# Changing an antibody against an archaeal HxlR-type protein

The target is an HxlR-type helix-turn-helix domain-containing protein from a Nitrososphaerota archaeon, possibly just one domain of it. The site combines helical surface, a little strand and neighbouring loops. The binder is an antibody Fv, numbered sequentially along each chain.

Target: MDSDKELVEIDFIIMTLVRNGVQKVFTITKQLPIKIHGSKINDSINKLERLGHLEMDKSEGWISRKINPKLILKDSGMRLVEDKIEEMKDNWNLLVKHYEAKEKEPLRNKMNGMKGMFPMMFTMGIVNGAMISQMLHMNHMDMIGYFVDQPILIDYLTDPSGEPYTDGSEGD

Starting antibody: VH: EVQLVQSGAEVKKPGSSVKVSCKASGYTFTGYFMNWVRQAPGQGLEWMGEIDPKDDKTFYAQKFQGRVTITADKSTSTAYMELSSLRSEDTAVYYCARIDVEDYGGRGYDYWGQGTTVTVSS VL: DIQMTQSPSSLSASVGDRVTITCRISENIDDDLAWYQQKPGKAPKLLIYAADILEDGVPSRFSGSGSGTDFTLTISSLQPEDFATYYCQHFYKDTATFGQGTKLEIK

This is the structural model for those sequences.
């Protein structure tokens, strides 16, 4: 409970990727739906380990653990992700309700208040590009204009192959 | 500016030892593993071993186990590689190279020393 | 022990050609593979790490691909300064290993 106050969107993105089976840090870095400096990824991993939500797999060789760790999501981290997924589903359902009711101004206001959460929600599998595009078009907006400061997310929302890797298939 | 400056060329007799130095500057010495790689004339690159300067932990290629000793001096930011029981096939250029071990998703060997030629001849 | 085989060992090509060099490893190393360029008398230069991430300052005509056991370095349009020897290198457990090298010569 107290550790939730230290957590931000990148922390949940990383934990969600690990929950989805994306455990090697190089692969996590490639699949992030946001552009972020490598030191921020390191800070997040170290924070999550300190708080007891992640650990590094010690069965790997020593140098591999230093440069490309394999991460394990611990039970406390799993619970945090699952609780956040339910919270984000509730927020998504409110957006859908505004869209279906054709309530343009409430929809725009809710989307703008949630803008920073979309990368995390995408990683959680809650949103897709088609519905986001429809919501934006209702308010005479487009994907590029709305996400101008998040170009990597635009690529993921418009490319189905950009969804989080979950089954261990060859490099997408 | 990151630099790895190695000691000068050596000519050695078979059965002797050589110790090559690699002085690092322009970065935090203990944040990077130091590696040693050699290259015989006309041949490819051959990894010899590595050291974590933070705690002096070492790993060696099996081929060199028992003949190579890699050390580091944190106070001078200098790594050393010593190869004993030299043979003519140890004639090579010896390189030091660093690798980042504090940034996850780190790079390969991004900076190399200029190389030290060791000639083993009778 | 892990075996690492580069192919081809040498090749001749012309400026403007597309060149592909492969590296095959006997065990799964995920994406822990790097590519280096070496010119005569010089130390090697890092081109690509993590199988497909381009090192800063390396021209975009260089690209890497692959994971697991089969990896590829591609030069999309060969330039005069690209004639060199290329090495793959992997990290596995506590050690590193270099491929035997691929010498790229001007035709």
């Amino acid at each position: 409970m107290d550790s939730d106050k230290e957590l931000v969107e990148i922390d949940f993105i990383i934990m969600t990727l690990v929950r989805n089976g994306v455990q090697k840090v190089f692969t996590i870095t490639k699949q992030l739906p946001i552009k972020i400096h490598g030191s921020k990824i390191n800070d997040s991993i170290n924070k999550l380990e300190r708080l007891g939500h992640l650990e590094m797999d010690k069965s790997e060789g020593w140098i591999s653990r230093k440069i490309n760790p394999k991460l394990i999501l611990k039970d406390s981290g799993m619970r945090l992700v699952e609780d956040k997924i339910e919270e984000m589903k509730d927020n998504w359902n409110l957006l859908v309700k505004h869209y279906e009711a054709k309530e343009k101004e409430p929809l725009r206001n809710k989307m703008n208040g949630m803008k920073g959460m979309f990368p995390m929600m995408f990683t959680m599998g809650i949103v897709n590009g088609a519905m986001i595009s429809q919501m934006l078009h209702m308010n005479h907006m487009d994907m590029i204009g709305y996400f101008v400061d998040q170009p990597i997310l635009i690529d993921y929302l418009t490319d189905p192959s950009g969804e989080p890797y979950t089954d261990g298939s060859e490099g997408d | 500016e990151v630099q790895l400056v190695q000691s000068g060329a050596e000519v050695k007799k078979p059965g002797s030892s050589v110790k090559v130095s690699c002085k690092a500057s322009g970065y935090t010495f203990t944040g990077y593993f130091m590696n040693w790689v050699r290259q015989a004339p006309g041949q490819g690159l051959e990894w010899m071993g590595e050291i974590d300067p933070k705690d002096d932990k070492t790993f060696y290629a099996q081929k060199f186990q028992g003949r190579v000793t890699i050390t580091a001096d944190k106070s001078t930011s200098t790594a050393y590689m010593e190869l004993s029981s030299l043979r003519s096939e140890d004639t090579a250029v010896y390189y030091c190279a660093r690798i980042d071990v504090e940034d996850y998703g780190g790079r390969g060997y991004d900076y190399w020393g200029q190389g030290t030629t060791v000639t083993v001849s009778s | 022990d892990i075996q690492m085989t580069q192919s081809p060992s040498s090749l001749s090509a012309s400026v403007g050609d597309r060149v592909t060099i492969t590296c095959r490893i006997s065990e799964n190393i995920d994406d822990d593979l790097a590519w280096y360029q070496q010119k005569p008398g010089k130390a090697p230069k890092l081109l690509i790490y993590a199988a497909d991430i381009l090192e800063d300052g390396v021209p975009s005509r260089f690209s890497g691909s692959g994971s697991g056991t089969d990896f590829t370095l591609t030069i999309s349009s060969l330039q005069p300064e690209d004639f060199a020897t290329y090495y793959c290198q992997h990290f596995y457990k506590d050690t590193a290993t270099f491929g035997q090298g691929t010498k790229l010569e001007i035709k």

All structures and binding effects here are computed, not measured in a laboratory. Each variant is built on and compared with the baseline, the best design so far.

1. The heavy-chain CDR-H3 loop takes phenylalanine in place of Tyr104 and leucine in place of Gly105. The starting antibody has no reliable placement, so their original contacts are unknown. With these changes, predicted binding is far stronger, and this becomes the baseline. Phe104 lies against the target's Ile45, Asn46, Met56 and Pro69, its backbone hydrogen-bonding to Asn42 and Asn68. Leu105 meets the target's Val25, Phe26 and Gly38. Together they probably anchor the loop on a largely nonpolar patch.

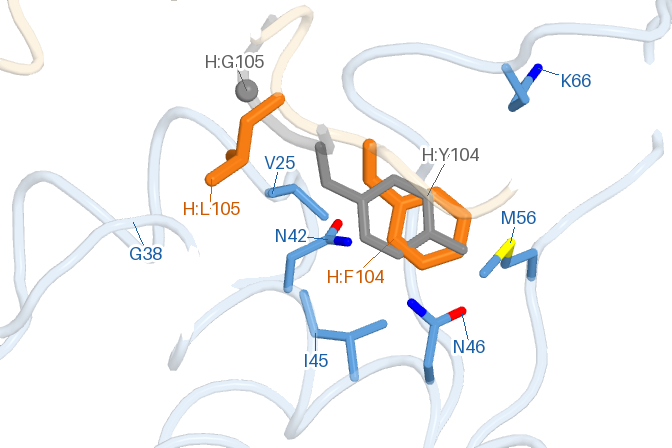
Heavy-chain Tyr104 to phenylalanine and Gly105 to leucine near target Val25, Ile45 and Met56, with old side chains gray, new ones orange and target residues blue. Each close-up shows one of several predicted models, with close polar atoms joined by dashes; the description keeps to bonds found in a majority of the models.

2. Valine goes in place of heavy-chain Ile99, which rests on target Arg65, and asparagine in place of heavy-chain Asp100, which grazes target Asn42. Glutamate replaces light-chain Asp31, which touches target Phe26 and salt-bridges to Lys30. The combination makes for a much worse predicted binder. No dependable placement emerges, so contacts cannot show which conservative change is costly.

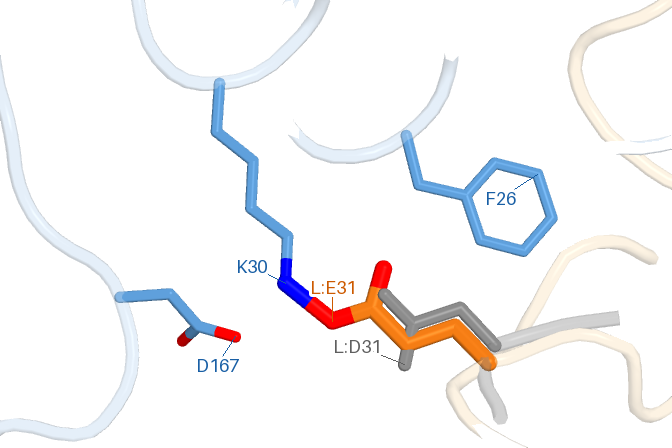
Light-chain Asp31 to glutamate, with target Phe26 and Lys30.

3. Leucine goes in place of heavy-chain Phe33, which contacts target Arg65. Tryptophans replace light-chain Tyr49, which brushes target Gly38 and Ser39, and light-chain Asp94, which hydrogen-bonds to target Ser64. This variant is predicted to bind more loosely. The antibody shifts: Leu33 and Trp94 reach target Trp62, and Trp49 meets target Phe26. Heavy-chain Glu50 loses its salt bridge to Arg65, and Phe104 its backbone bond to Asn68, losses the new contacts apparently cannot repay.

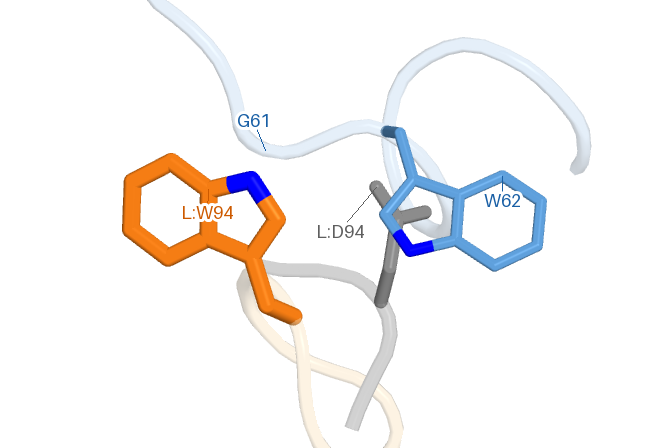
Light-chain Asp94 to tryptophan, with target Gly61 and Trp62.

4. Asparagine in place of heavy-chain Asp100, beside target Asn42, is paired with glutamate in place of light-chain Asp31, beside target Phe26 and Lys30. The variant shows sharply reduced predicted binding. Its placement is again uncertain, so the earlier setback did not require valine at heavy-chain 99.

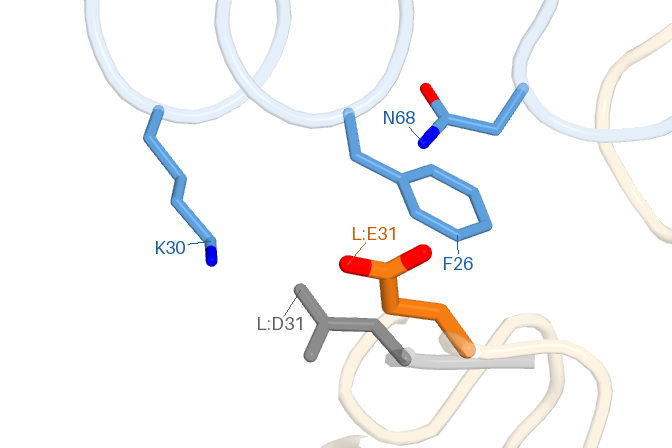
Light-chain Asp31 to glutamate, overlaid on the baseline beside target Phe26, Lys30 and Asn68.

5. The heavy chain takes isoleucine in place of Glu102, whose backbone bonds to target Asn42 and Asn46, plus leucine for Phe104 and methionine for Leu105, the pair covering the nonpolar patch. With these in place, predicted binding is far weaker. No convincing complex forms, suggesting that this loop needs particular shapes as well as hydrophobicity.

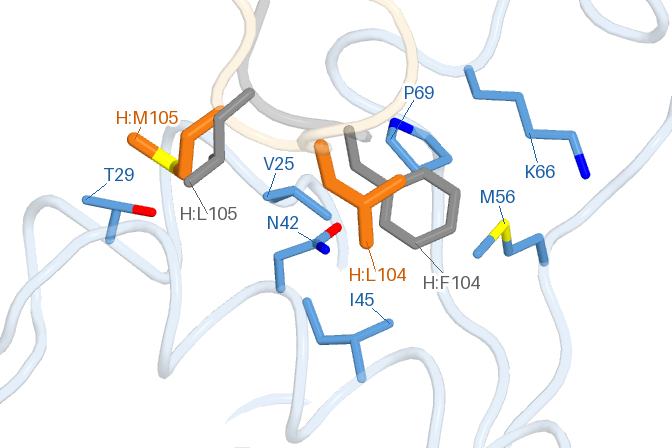
Heavy-chain Phe104 to leucine and Leu105 to methionine, with target Val25, Ile45 and Met56.

6. Isoleucine goes in place of heavy-chain Val101, which has no steady contact. The light chain takes glutamate for Asp31, the salt-bridge partner of target Lys30, and phenylalanine for Ile53, which touches target Thr29. These make for a better predicted binder and a new baseline. Ile101 stays clear of the target, and Glu31 touches Phe26 and Lys30 without the salt bridge. Phe53 spreads across target Thr29, Gly38 and Ile41, a plausible source of the gain. Glu31 is tolerated here, which casts suspicion on Asn100 in variants 2 and 4.

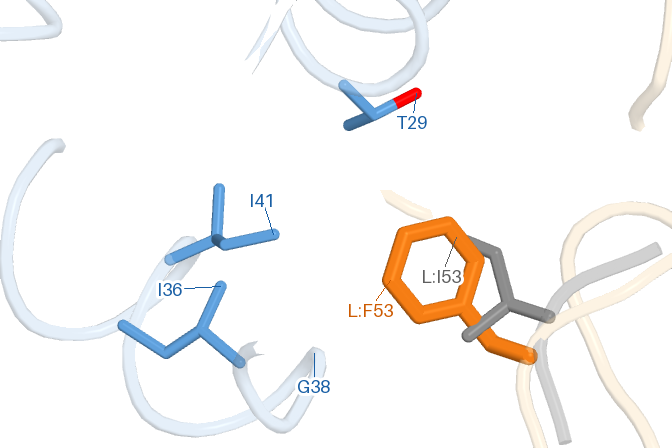
Light-chain Ile53 to phenylalanine, with target Thr29, Gly38 and Ile41.

7. Serine goes in place of heavy-chain Glu102, backbone-bonded to target Asn42 and Asn46, and tyrosine in place of light-chain Phe91, which lies against target Arg65 and Ile67. The antibody is predicted to bind much more loosely. It shifts, Ser102 loses contact, Tyr91 keeps only Ile67, and heavy-chain Phe104 loses its bond to Asn68. Either a loosened loop or the added hydroxyl could be responsible.

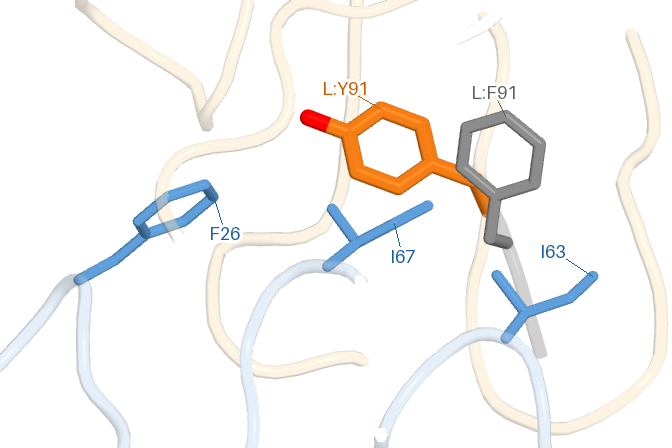
Light-chain Phe91 to tyrosine, with target Phe26, Ile63 and Ile67.

8. Arginine goes in place of heavy-chain Gly108 and methionine in place of light-chain Tyr92; neither original steadily touches the target. The variant shows reduced predicted binding. The replacements make no lasting contact either, but light-chain Phe91 loses target Ile67, hinting at an indirect effect on loop shape.

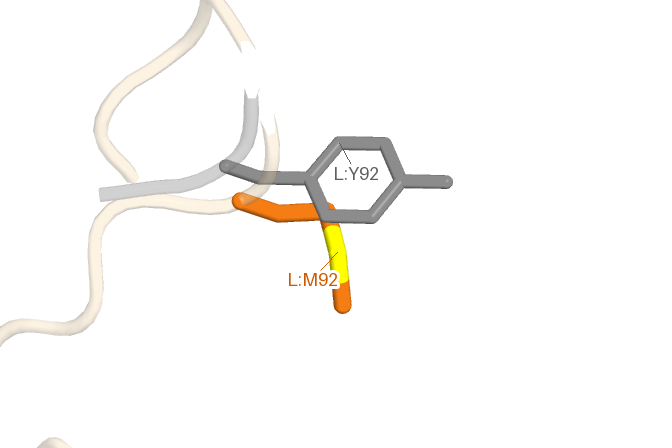
Light-chain Tyr92 to methionine, with no target residue close enough to draw.

9. The heavy chain takes asparagine in place of Asp100, at the edge of target Asn42, and arginine in place of the noncontacting Gly108. With both in place, predicted binding is far weaker. Neither engages the target. Although heavy-chain Arg107 gains target Ile67, Glu102 loses its backbone bonds and Leu105 loses target Phe26. Asp100 may help hold the loop in shape.

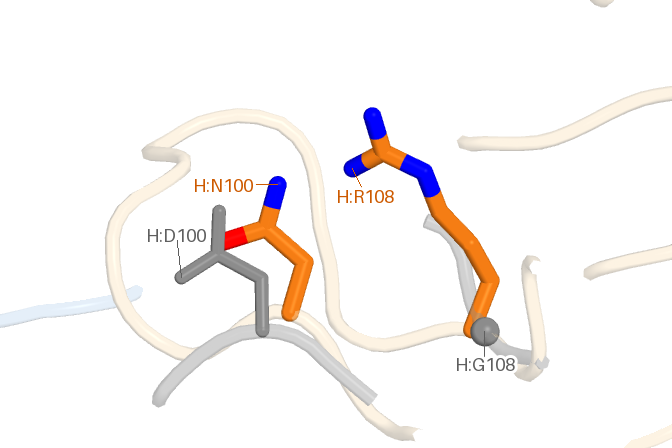
Heavy-chain Asp100 to asparagine and Gly108 to arginine, with no target residue nearby.

10. Methionine goes in place of heavy-chain Phe59, which skims target Ser64, asparagine in place of heavy-chain Phe104, on the nonpolar patch, and lysine in place of the noncontacting light-chain Glu55. The result is a much worse predicted binder. It finds no reliable position, perhaps because a small amide cannot cover target Ile45, Met56 and Pro69 as the ring does.

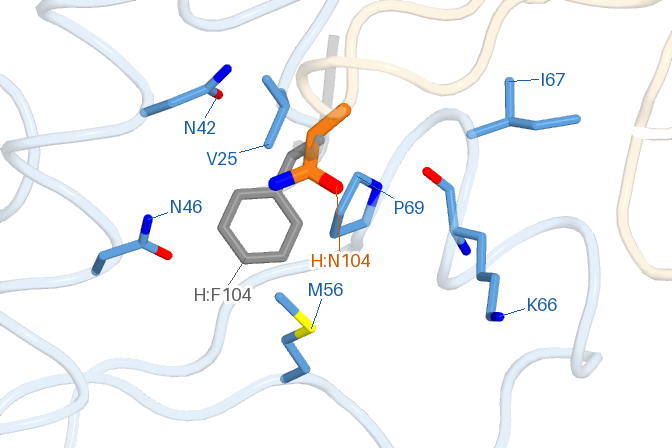
Heavy-chain Phe104 to asparagine, with target Val25, Met56 and Pro69.

11. Tyrosine returns in place of heavy-chain Phe104, next to target Ile45 and Met56. The light chain takes leucine for Tyr49, now hydrogen-bonded to the backbone of target Gly38, and tyrosine for Phe53, which covers target Thr29, Gly38 and Ile41. This antibody is predicted to bind far more loosely. Its placement is uncertain, but hydroxyls may suit the nonpolar surfaces poorly, and leucine cannot supply Tyr49's side-chain hydrogen bonding.

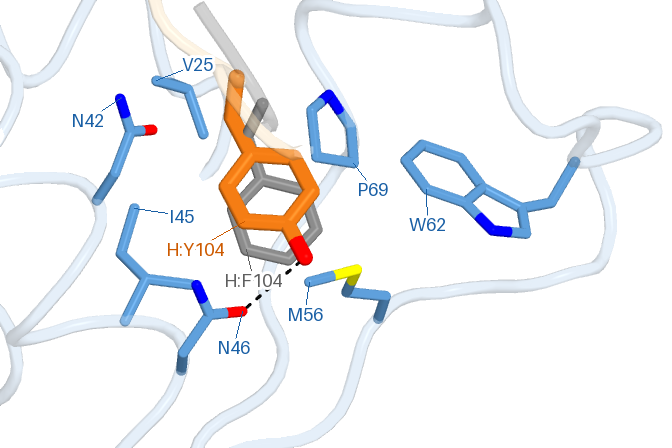
Heavy-chain Phe104 to tyrosine, with target Ile45, Met56 and Pro69.

12. Serine goes in place of heavy-chain Glu50, which salt-bridges to target Arg65. The light chain takes arginine for Tyr49, at target Gly38, and glutamine for Phe91, against target Arg65 and Ile67. The variant shows greatly reduced predicted binding. No trustworthy complex appears, possibly because Arg65 loses both an acidic partner and an aromatic neighbour.

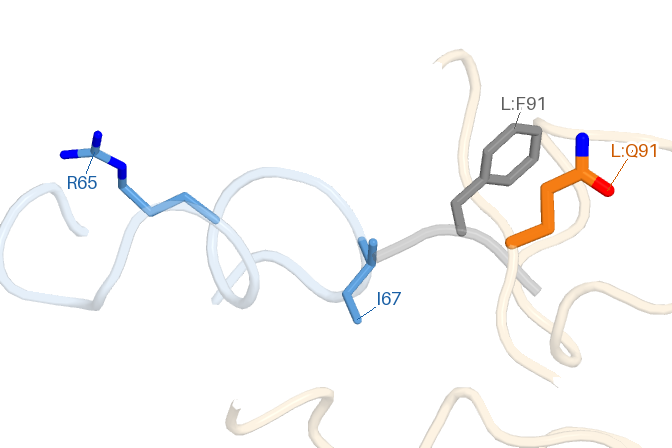
Light-chain Phe91 to glutamine, with target Arg65 and Ile67.

13. The heavy chain takes arginine in place of Gly108 and tryptophan in place of Tyr109, neither in steady contact. With them in place, predicted binding is weaker. Both remain off the target. Heavy-chain Asp103 and Arg107 gain contacts, while light-chain Phe91 loses target Ile67 and Asp94 loses target Ser64. The extra bulk may disturb neighbouring loops.

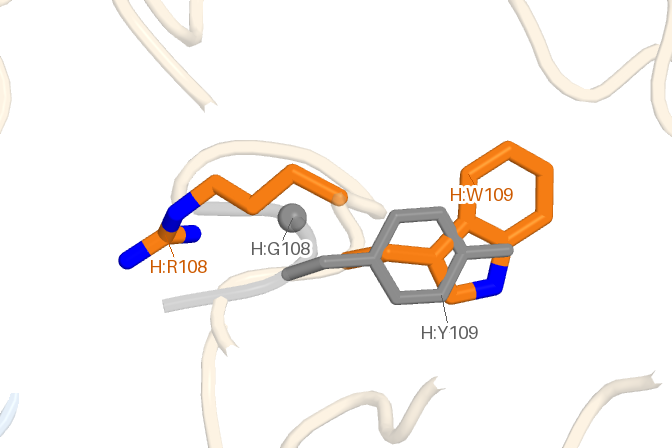
Heavy-chain Gly108 to arginine and Tyr109 to tryptophan, with no target residue nearby.

14. Arginine goes in place of heavy-chain Gly108 and lysine in place of light-chain Glu55, both without steady contacts. These make for a worse predicted binder. Neither newcomer engages the target, yet heavy-chain Glu102 loses its bond to target Asn46 and Leu105 loses target Phe26. Every Arg108 variant has fallen back, suggesting the loop needs glycine's small size or flexibility.

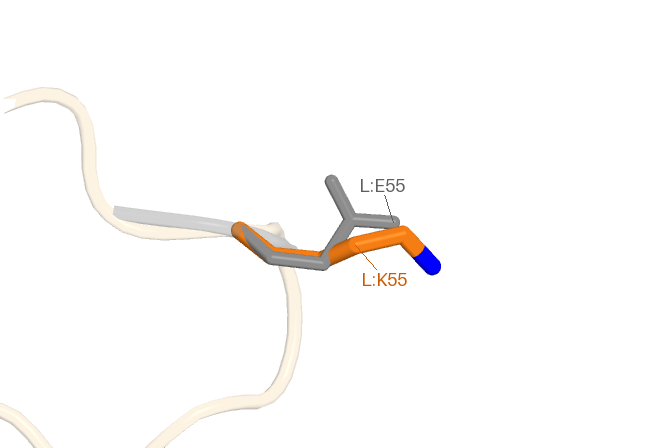
Light-chain Glu55 to lysine, with no target residue in range.

15. The heavy chain takes leucine in place of Phe33, which rests on target Arg65, and lysine in place of Glu102, backbone-bonded to target Asn42 and Asn46. The antibody is predicted to bind more tightly and becomes the baseline. Leu33 only grazes target Ser64 and Arg65, while Lys102 keeps the backbone bonds and also leans on Asn46. A long polar side chain of either charge seems to suit 102, though neither change is tested alone.

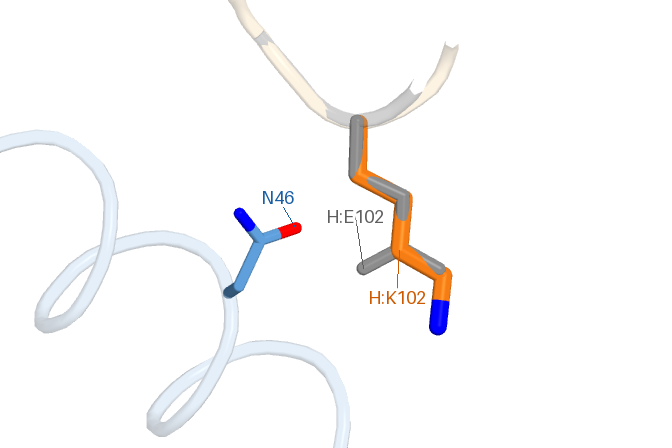
Heavy-chain Glu102 to lysine, with target Asn46.

Variant 15 is the best overall, carrying the changes from variants 1 and 6 too. It is predicted to bind far better than the start, with moderate confidence in its interface.

Final antibody: VH: EVQLVQSGAEVKKPGSSVKVSCKASGYTFTGYLMNWVRQAPGQGLEWMGEIDPKDDKTFYAQKFQGRVTITADKSTSTAYMELSSLRSEDTAVYYCARIDIKDFLGRGYDYWGQGTTVTVSS VL: DIQMTQSPSSLSASVGDRVTITCRISENIDEDLAWYQQKPGKAPKLLIYAADFLEDGVPSRFSGSGSGTDFTLTISSLQPEDFATYYCQHFYKDTATFGQGTKLEIK

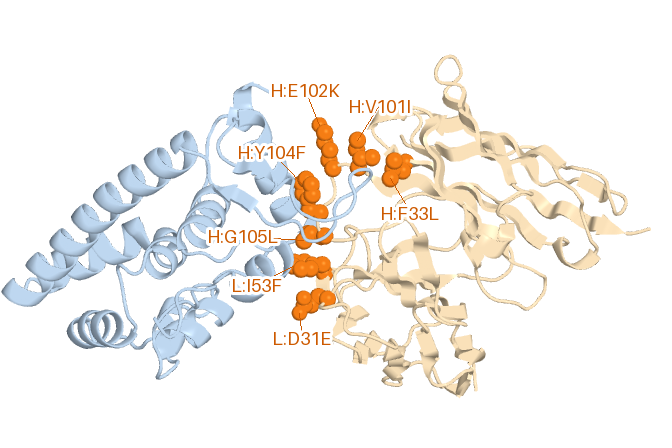
The final complex, with the target pale blue, the antibody pale orange and changed side chains as orange spheres.

The predictions favor a hydrophobic CDR-H3 anchor: heavy-chain Phe104 against target Ile45, Met56 and Pro69, and Leu105 against target Val25 and Phe26. Backbone bonds from heavy-chain 102 and 104 tie the loop to the target's asparagines, with a long polar residue preferred at 102. On the light chain, they favor Phe53 over target Thr29, Gly38 and Ile41, hydrogen-bonding Tyr49 near target Ser39, and Glu31, Asp32 and Ala50 around target Phe26. Target Arg65 is best met by light-chain Phe91 and heavy-chain Ile99, with heavy-chain Glu50 retained.

Since the changes all come in groups, the cautions are inferences. The predictions argue against polar replacements for the contacting phenylalanines, and against asparagine at heavy-chain 100 or arginine at 108, positions that seem to matter despite scarcely meeting the target.